# A nanobody against a DtxR-type helix-turn-helix protein

The target is an HTH DtxR-type domain-containing protein from Coprobacillaceae, possibly one domain of it, and the binder is a 113-residue nanobody. All structures and binding effects here come from prediction rather than experiment.

Target sequence: MNHEPIKMHQSSEDYLEAILMITKEKGTCRSVDVANKLGFRKSSVSVAMAKLAAEGFIEKKDSGELFLTEKGLAISTDILERHEFFMNWLMDMGVEESVAYEDACCMEHAMSADSFRKIKEFVKGK

Starting nanobody: QVQLQESGGGLVQPGGSLRLSCAASGTGSLTDVMGWYRQAPGKERELVASIIFGRNIYYAESVEGRFTISRDNVKNTLYLQMNSLKPEDTAMYYCRDFLTKSWGQGTQVTVSS

Computed backbone of the complex, before any changes:
């Protein structure tokens, strides 16, 4: 099976969204969970988590658990909104679910917040 | 879009307790990513507590151990139980739905003797 890492999608937004989704799925989130979900090496994810923590997007508790700060929640929920919008739009057009998921993942970080807002307004029949 | 309404604020003496409620109205329901904010006079609005998917709970350090966020999925209501209230907890308290980006109109909590 050719499942390549989503290296080109490893922006801070992808990590924050992953933390949110892992928390939904498991109730907790650790760096290893992020590495497993995104298909990245543990060392790379560890460096990324340290950077996100230093920038104020997450906190790492003494237990090793990752929590989204207010800044992290703002970003991750924005990205989740984009993901769901594009996924639903693609599926409404007849795109198969697994393909729509992968394409939505690519689309969700490709544009500014202003551009997304305008696309959303246009599609809703402004 | 979900409309949020807070209730349960009021005047209470130091050391007292209040329970705030936040409910969705209309045909909507609260999402799984909710929080409580507060804004004291002359200060910026700050996150007090959040609950993500019913499991991941955050508290601001100033309220940890005194406040408890919870959600009743049957009543579709978010709660903030506030114990051991202090004058510095005086603020307008707001419910926030992070997924819909909705705010409530706020409920005033005043802690004074």
């Amino acid at each position: 099976m050719n499942h390549e890492p989503i290296k080109m999608h490893q922006s801070s937004e992808d990590y924050l969204e992953a933390i949110l989704m892992i928390t939904k799925e498991k109730g907790t989130c650790r760096s290893v969970d992020v590495a497993n979900k995104l298909g990245f090496r543990k060392s790379s994810v560890s460096v990324a988590m340290a950077k996100l923590a230093a920038e104020g997007f997450i906190e790492k508790k003494d237990s090793g658990e990752l929590f989204l700060t207010e800044k992290g929640l703002a970003i991750s929920t924005d990205i989740l909104e984009r993901h769901e919008f594009f996924m639903n739009w693609l599926m409404d057009m007849g795109v198969e679910e697994s393909v729509a998921y992968e394409d939505a993942c690519c689309m969700e970080h490709a544009m500014s917040a202003d551009s997304f807002r305008k696309i959303k307004e246009f599609v809703k029949g402004k | 879009q979900v409309q949020l309404q807070e209730s349960g604020g009021g005047l209470v003496q130091p050391g007292g307790s209040l329970r705030l409620s936040c409910a969705a109205s209309g045909t909507g329901s609260l999402t799984d990513v909710m929080g409580w904010y507060r804004q004291a006079p002359g200060k910026e609005r700050e996150l007090v507590a959040s609950i993500i998917f019913g499991r991941n709970i955050y508290y601001a350090e100033s309220v940890e151990g005194r406040f408890t966020i919870s959600r009743d999925n049957v009543k579709n209501t978010l709660y903030l139980q506030m114990n051991s209230l202090k004058p510095e907890d005086t603020a307008m308290y707001y419910c926030r739905d992070f997924l819909t980006k909705s705010w409530g109109q706020g409920t005033q909590v005043t802690v004074s003797s």

Numbering runs sequentially along each chain, not by an antibody scheme, and replacements are always in the nanobody.

In the starting design, CDR2 rests Ile52 on target Leu73, Phe53 on target Leu20 and Lys24, Arg55 on target Gly27, and Asn56 on target Thr23 and Phe67. CDR3 follows a target helix, with Phe98 against its Leu73 and Thr77, Leu99 against its Thr77, and Lys101 salt-bridged to its Asp78. Framework Tyr37 and Leu47 meet target Glu70, Tyr37 through a hydrogen bond. This design is the current lead until a mutant outranks it.

## CDR2 and CDR3 across the target's helices and strands

Mutant 1, F53Y with L99H, is predicted to bind more weakly than the current lead. Both replacements add polarity where nonpolar side chains lie against target Leu20, Lys24 and Thr77. The mutant has no reliable pose, so its contacts cannot be read.

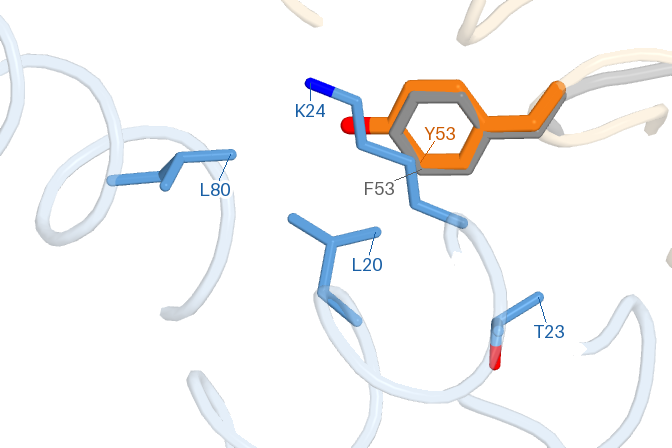
F53Y near target Leu20, Thr23, Lys24 and Leu80, with the old side chain gray, the new one orange and target residues blue. The close-ups each come from a single predicted structure, whose polar contacts are dashed; only those that persist from model to model count as bonds in the text.

In mutant 2, I52F and Y58F are together expected to hurt. A ring replaces the branched side chain on target Leu73, and position 58 loses its hydroxyl near target Glu59. Crowding at 52 is possible, but the placement is too uncertain to tell.

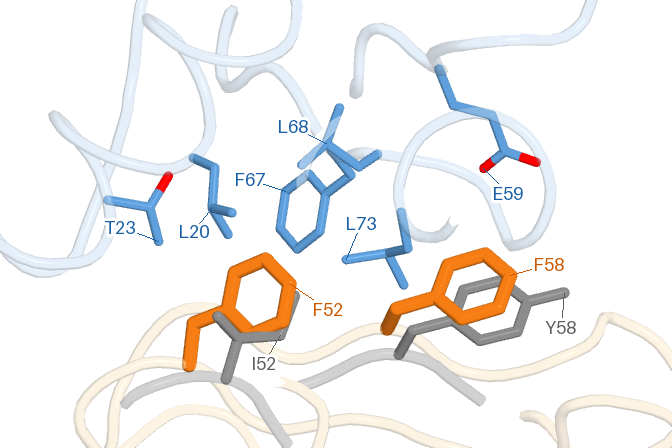
I52F and Y58F with target Thr23, Glu59, Phe67 and Leu73.

Mutant 3 pairs N56W with L99Q and is predicted to bind more weakly. A bulky indole replaces the small amide beside target Thr23 and Phe67, while an amide replaces leucine on target Thr77. No dependable pose shows which matters.

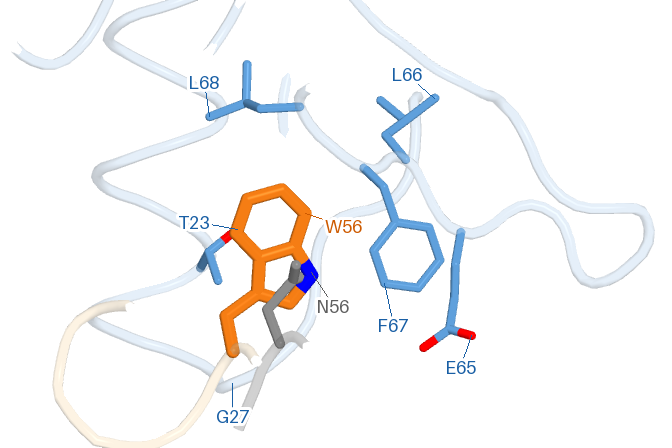
N56W beside target Thr23, Glu65 and Phe67.

Weaker binding is predicted for mutant 4, F53P with F98Y. Proline removes the ring from target Leu20 and Lys24 and constrains the loop, while tyrosine adds a hydroxyl near target Leu73 and Thr77. How this mutant docks is unresolved.

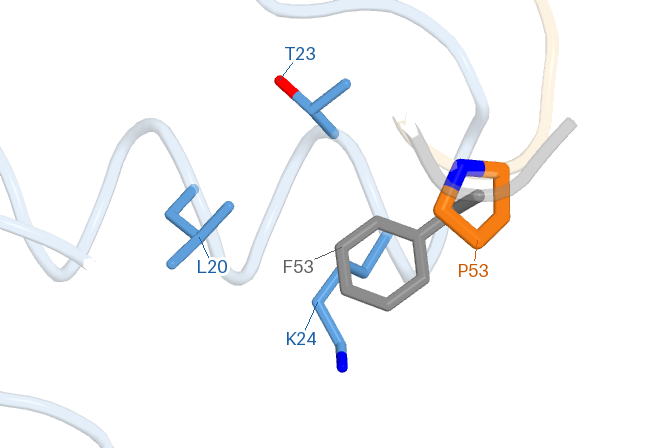
F53P facing target Leu20, Thr23 and Lys24.

S50H and L99P, in mutant 5, are expected to hurt. The nanobody's Ser50 only grazes target Leu73, and proline at 99 could distort CDR3 beside target Thr77, though the model is too uncertain to confirm it.

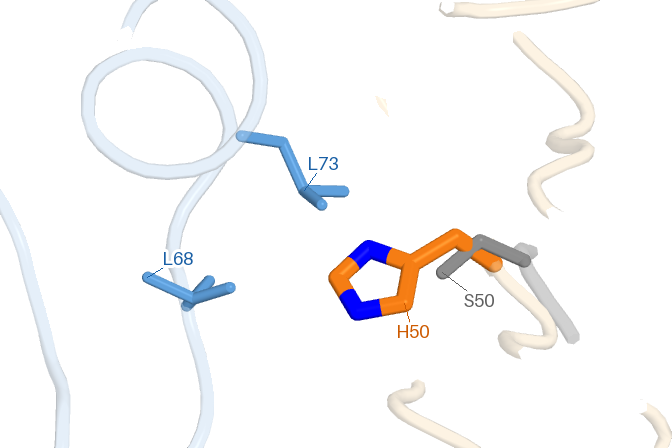
S50H near target Leu68 and Leu73.

Mutant 6 combines I52F with F53N and is predicted to bind more weakly. It adds bulk at target Leu73 and removes nonpolar cover from target Leu20 and Lys24, again without a trustworthy pose.

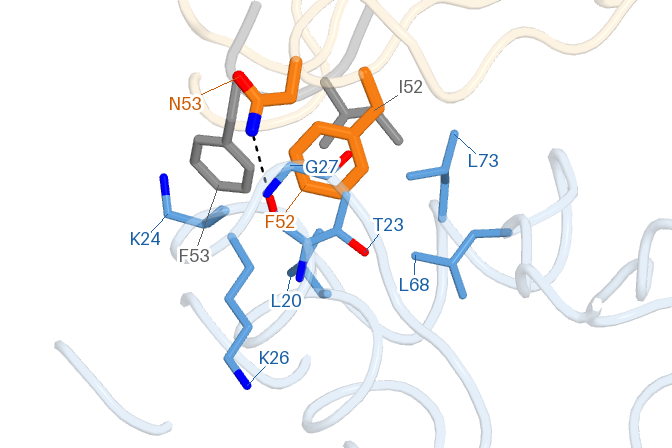
I52F and F53N with target Leu20, Lys24 and Leu73.

For mutant 7, I52M with N56F, the prediction is much weaker binding. Position 52 becomes more flexible, and position 56 loses its hydrogen-bonding amide beside target Thr23 and Phe67. With no settled pose, the size of the drop is unexplained.

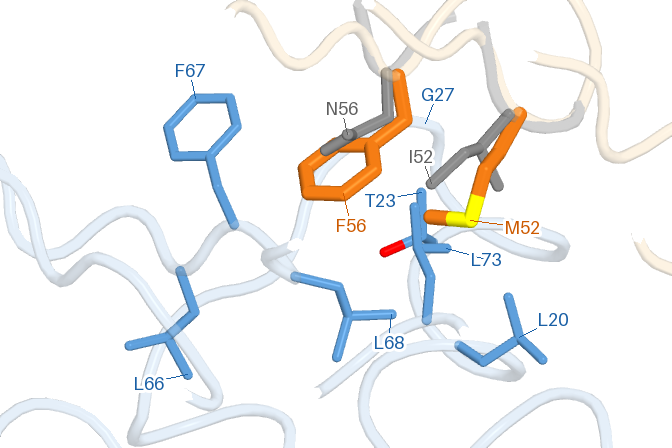
I52M and N56F with target Thr23, Phe67 and Leu73.

F53I plus N56K, mutant 8, is expected to hurt. Isoleucine offers target Leu20 and Lys24 less surface than phenylalanine, and lysine brings a charge toward target Thr23 and Phe67. Neither can be placed reliably.

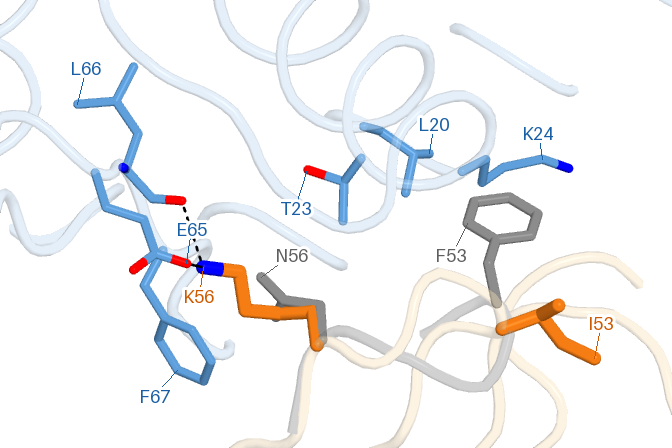
F53I and N56K with target Leu20, Lys24, Glu65 and Phe67.

Mutant 9, Y58T with F98L, is predicted to bind more weakly. Two nanobody rings go, one brushing target Glu59 and one lying on target Leu73 and Thr77. Lost packing is plausible, but the pose is doubtful.

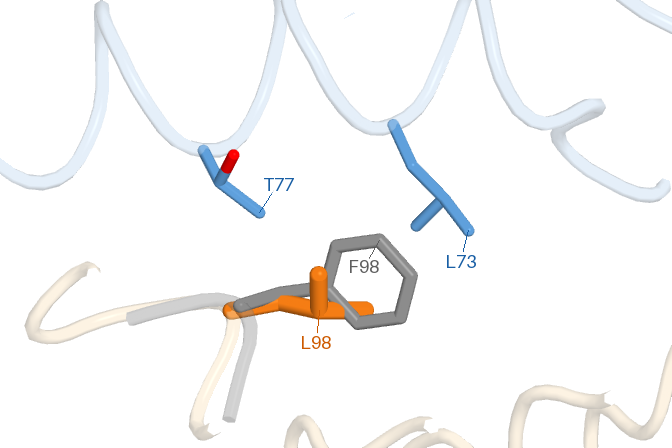
F98L against target Leu73 and Thr77.

In mutant 10, S50K and Y58L are expected to hurt. Lysine introduces charge near nonpolar target Leu73, and leucine cannot hydrogen-bond to target Glu59. The new contacts remain undetermined.

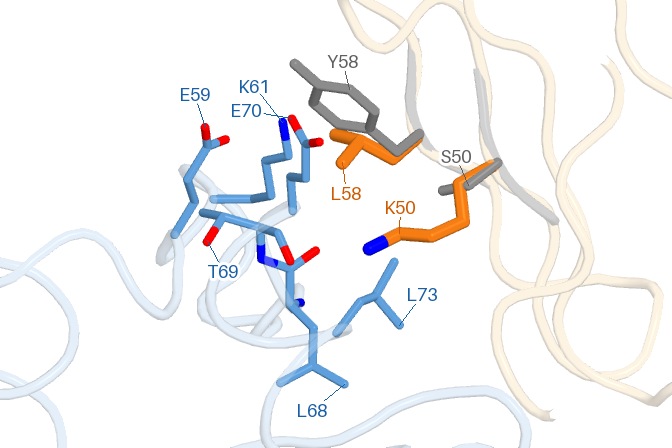
S50K and Y58L, laid onto the earlier design's pose, near target Glu59, Lys61 and Leu73.

Mutant 11 carries S50W and L99G and is predicted to bind more weakly. Tryptophan needs far more room near target Leu73, and glycine leaves no side chain for target Thr77. No convincing pose emerges.

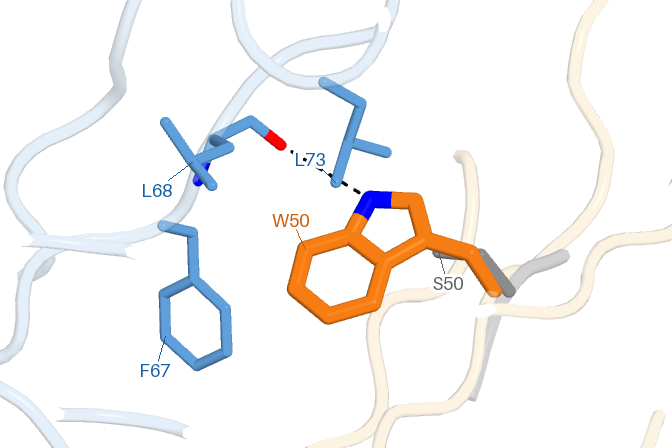
S50W near target Phe67, Leu68 and Leu73.

Mutant 12, F53W with N56Q, is predicted to bind much more tightly. Trp53 keeps the packing on target Leu20 and Lys24, extends it to Thr23 and Leu80, and hydrogen-bonds to the Leu20 backbone. An indole offers both a broad face and an NH donor, which phenylalanine lacks.

The nanobody's Gln56 still lies on target Thr23 and Phe67 and adds hydrogen bonds to target Glu65 and the Leu66 backbone, plausibly through its longer reach. Either replacement could supply the gain, and both go forward in the new current lead.

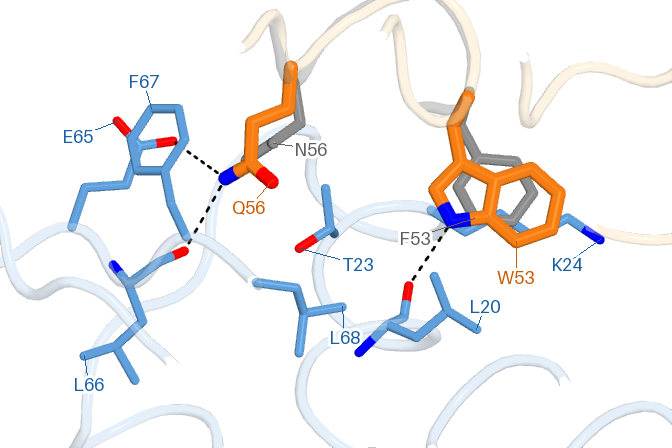
F53W and N56Q with target Leu20, Thr23, Lys24, Glu65, Leu66 and Phe67.

I52L and L99M, in mutant 13, are expected to help. Position 52 shifts its packing from target Leu73 to Thr23. Met99, longer and more flexible than leucine, keeps target Thr77 and also reaches Leu80 and Glu81 along that helix.

Elsewhere, the nanobody's Arg55 gains packing and a backbone hydrogen bond at target Lys26, and its Tyr58 bonds to target Glu59. The hydrogen bonds from Tyr37 to target Glu70 and from Trp53 to target Leu20 are lost. The wider packing may outweigh these losses, and this mutant becomes the current lead.

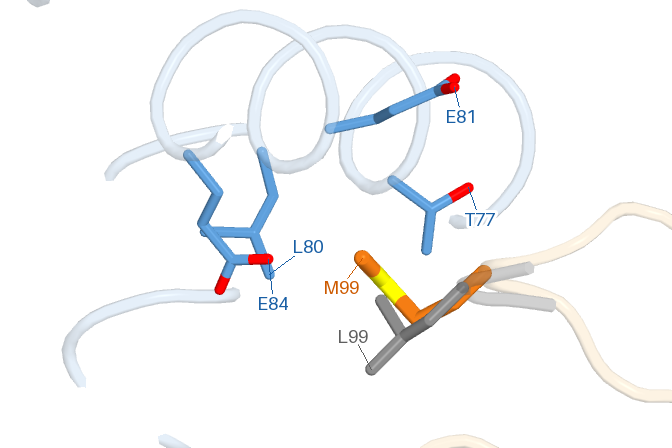
L99M along target Thr77, Leu80, Glu81 and Glu84.

## CDR1 and CDR3 beside the Thr77 helix

Mutant 14, V33I with K101F, is predicted to bind much more weakly than the current lead. CDR1 position 33 makes only glancing contact with either side chain. Lys101 hydrogen-bonds to target Thr77 and pairs with Asp78, whereas Phe101 merely skims Thr77. Losing that charge pair is the likelier cause, despite new bonds from the nanobody's Arg96 to target Glu70 and from its Arg55 to the target Lys24 backbone.

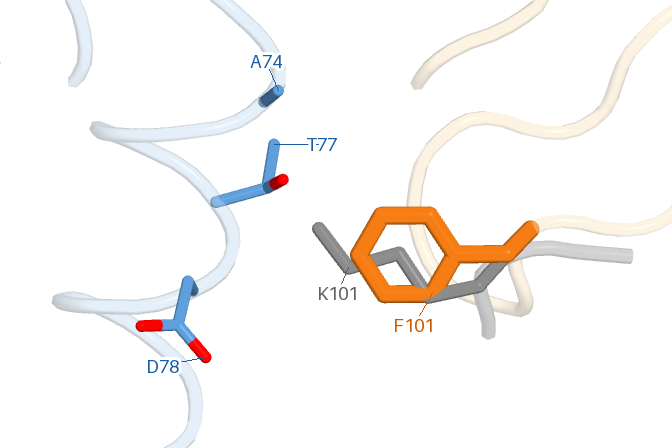
K101F near target Ala74, Thr77 and Asp78.

## CDR2 and neighboring positions

L52Y and I57V, in mutant 15, are expected to hurt considerably. Tyr52 adds target Leu73 to the contact with Thr23, and position 57 stays marginal to target Phe67. However, the nanobody's Trp53 leaves target Leu80 and its Tyr58 leaves target Lys61, suggesting that the larger ring displaces its neighbors.

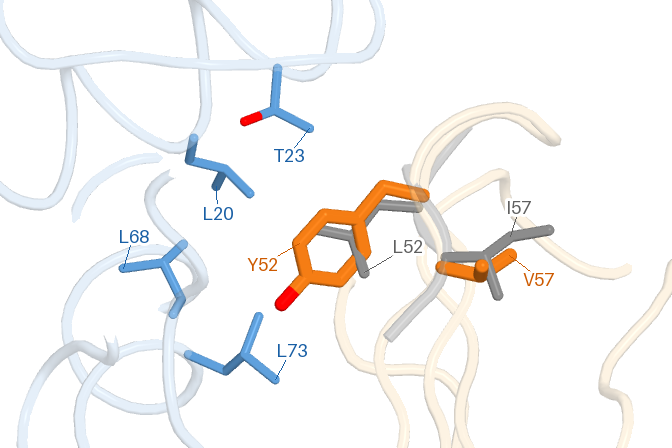
L52Y and I57V, with target Leu20, Thr23, Leu68 and Leu73.

Much weaker binding is predicted for mutant 16, Y58P with Y59G. The nanobody's Tyr58 bonds to target Glu59 and lies on Lys61 and Phe67, while its Tyr59 grazes Lys61. Neither new residue holds a steady contact, and both may disturb the backbone.

The pose shifts. Nanobody contacts with target Glu70 and Leu73 are gained, but Trp53 loses target Leu80 and Arg55 loses target Lys26.

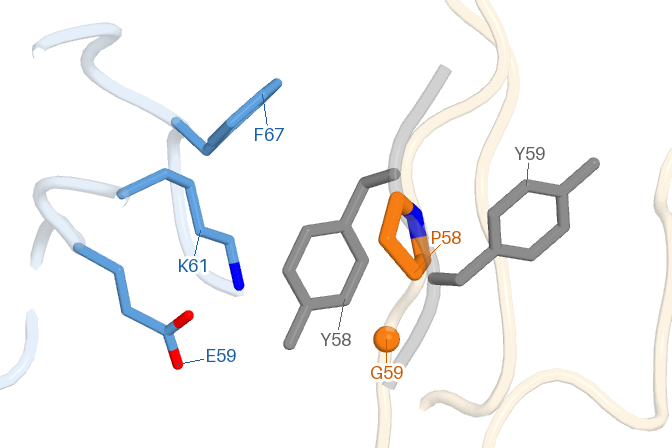
Y58P and Y59G opposite target Glu59, Lys61 and Phe67.

Mutant 17 combines W53R with R55Q and is predicted to bind much more weakly. Arg53 retains only target Lys24, giving up Leu20, Thr23 and Leu80, a largely nonpolar patch that probably suits a charged side chain poorly. Gln55 keeps target Gly27 but loses Lys26.

The nanobody's bonds to target Glu65 and Glu59 also disappear. Gains elsewhere, including a salt bridge from its Asp32 to target Lys24, do not compensate.

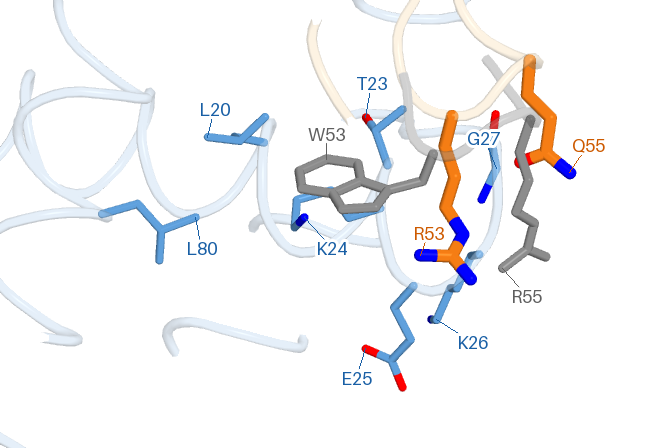
W53R and R55Q with target Leu20, Lys24, Lys26, Gly27 and Leu80.

Mutant 18 restores two starting residues through Q56N and M99L, and is expected to hurt. Asn56 keeps its packing and the bond to target Glu65, but trades the target's Leu66 backbone for that of Gly27. Leu99 covers target Thr77 without reaching Leu80 or Glu81, and the nanobody's Arg55 stops packing on target Lys26. Both longer side chains may matter, though their effects are not separated.

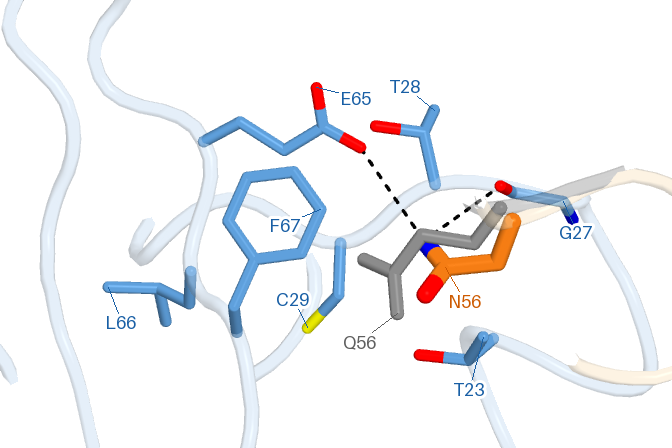
Q56N among target Thr23, Gly27, Glu65, Leu66 and Phe67.

Mutant 19, I57T with Y58N, is predicted to bind more tightly. Position 57 remains peripheral to target Phe67. Asn58 keeps the bond to target Glu59 and the packing on Phe67, and now hydrogen-bonds to Lys61. An amide both donates and accepts, which should suit adjacent acidic and basic partners.

The nanobody's Tyr37 regains its bond to target Glu70, Leu47 packs there again, and Leu52 reaches target Leu73, perhaps because the smaller residue at 58 lets the binder settle. Both replacements are kept.

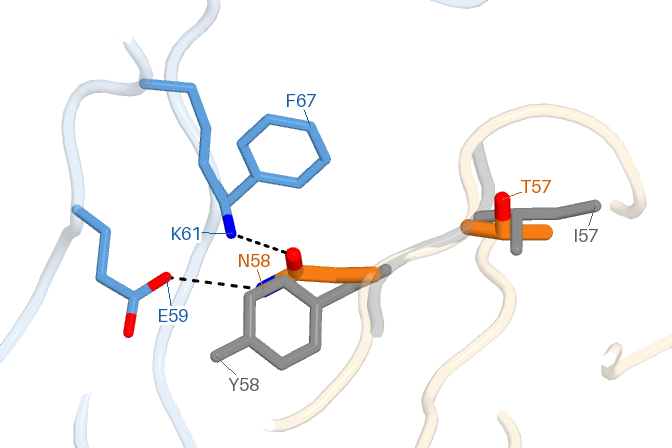
I57T and Y58N with target Glu59, Lys61 and Phe67.

## The whole interface

Mutant 19 is the best design overall, carrying I52L, F53W, N56Q, I57T, Y58N and L99M. It has a confidently modelled interface and is predicted to bind much more tightly than the start.

Final nanobody: QVQLQESGGGLVQPGGSLRLSCAASGTGSLTDVMGWYRQAPGKERELVASILWGRQTNYAESVEGRFTISRDNVKNTLYLQMNSLKPEDTAMYYCRDFMTKSWGQGTQVTVSS

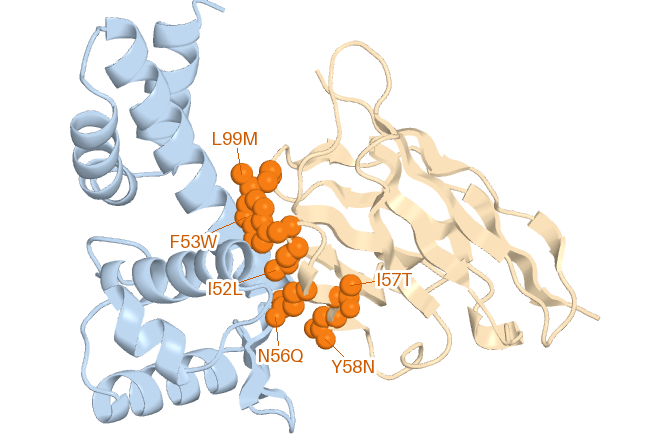
The final complex, target pale blue and nanobody pale orange, with side chains that differ from the start as orange spheres.

## What the target wants

Because replacements come in pairs, these preferences are inferences. On the target's helices, the predictions favor nanobody Trp53 over Leu20, Thr23, Lys24 and Leu80, and a medium aliphatic Leu52 against Thr23 and Leu73. In CDR3 they favor Phe98 on target Leu73, a long nonpolar Met99 on target Thr77 and Leu80, and a positive Lys101 facing target Asp78 and Glu81.

Along the target's strands they favor amides: Gln56 for Glu65 and the Leu66 backbone, and Asn58 for Glu59 and Lys61, both resting on Phe67. The nanobody's Arg55 bonds to the target backbone from Lys24 to Lys26, while its Tyr37 and Leu47 hold target Glu70.

The predictions disfavor designs with rings at nanobody positions 52 or 56, larger residues at 50, small or charged residues at 53, proline or glycine at the contact positions tried, or a nonpolar ring in place of Lys101.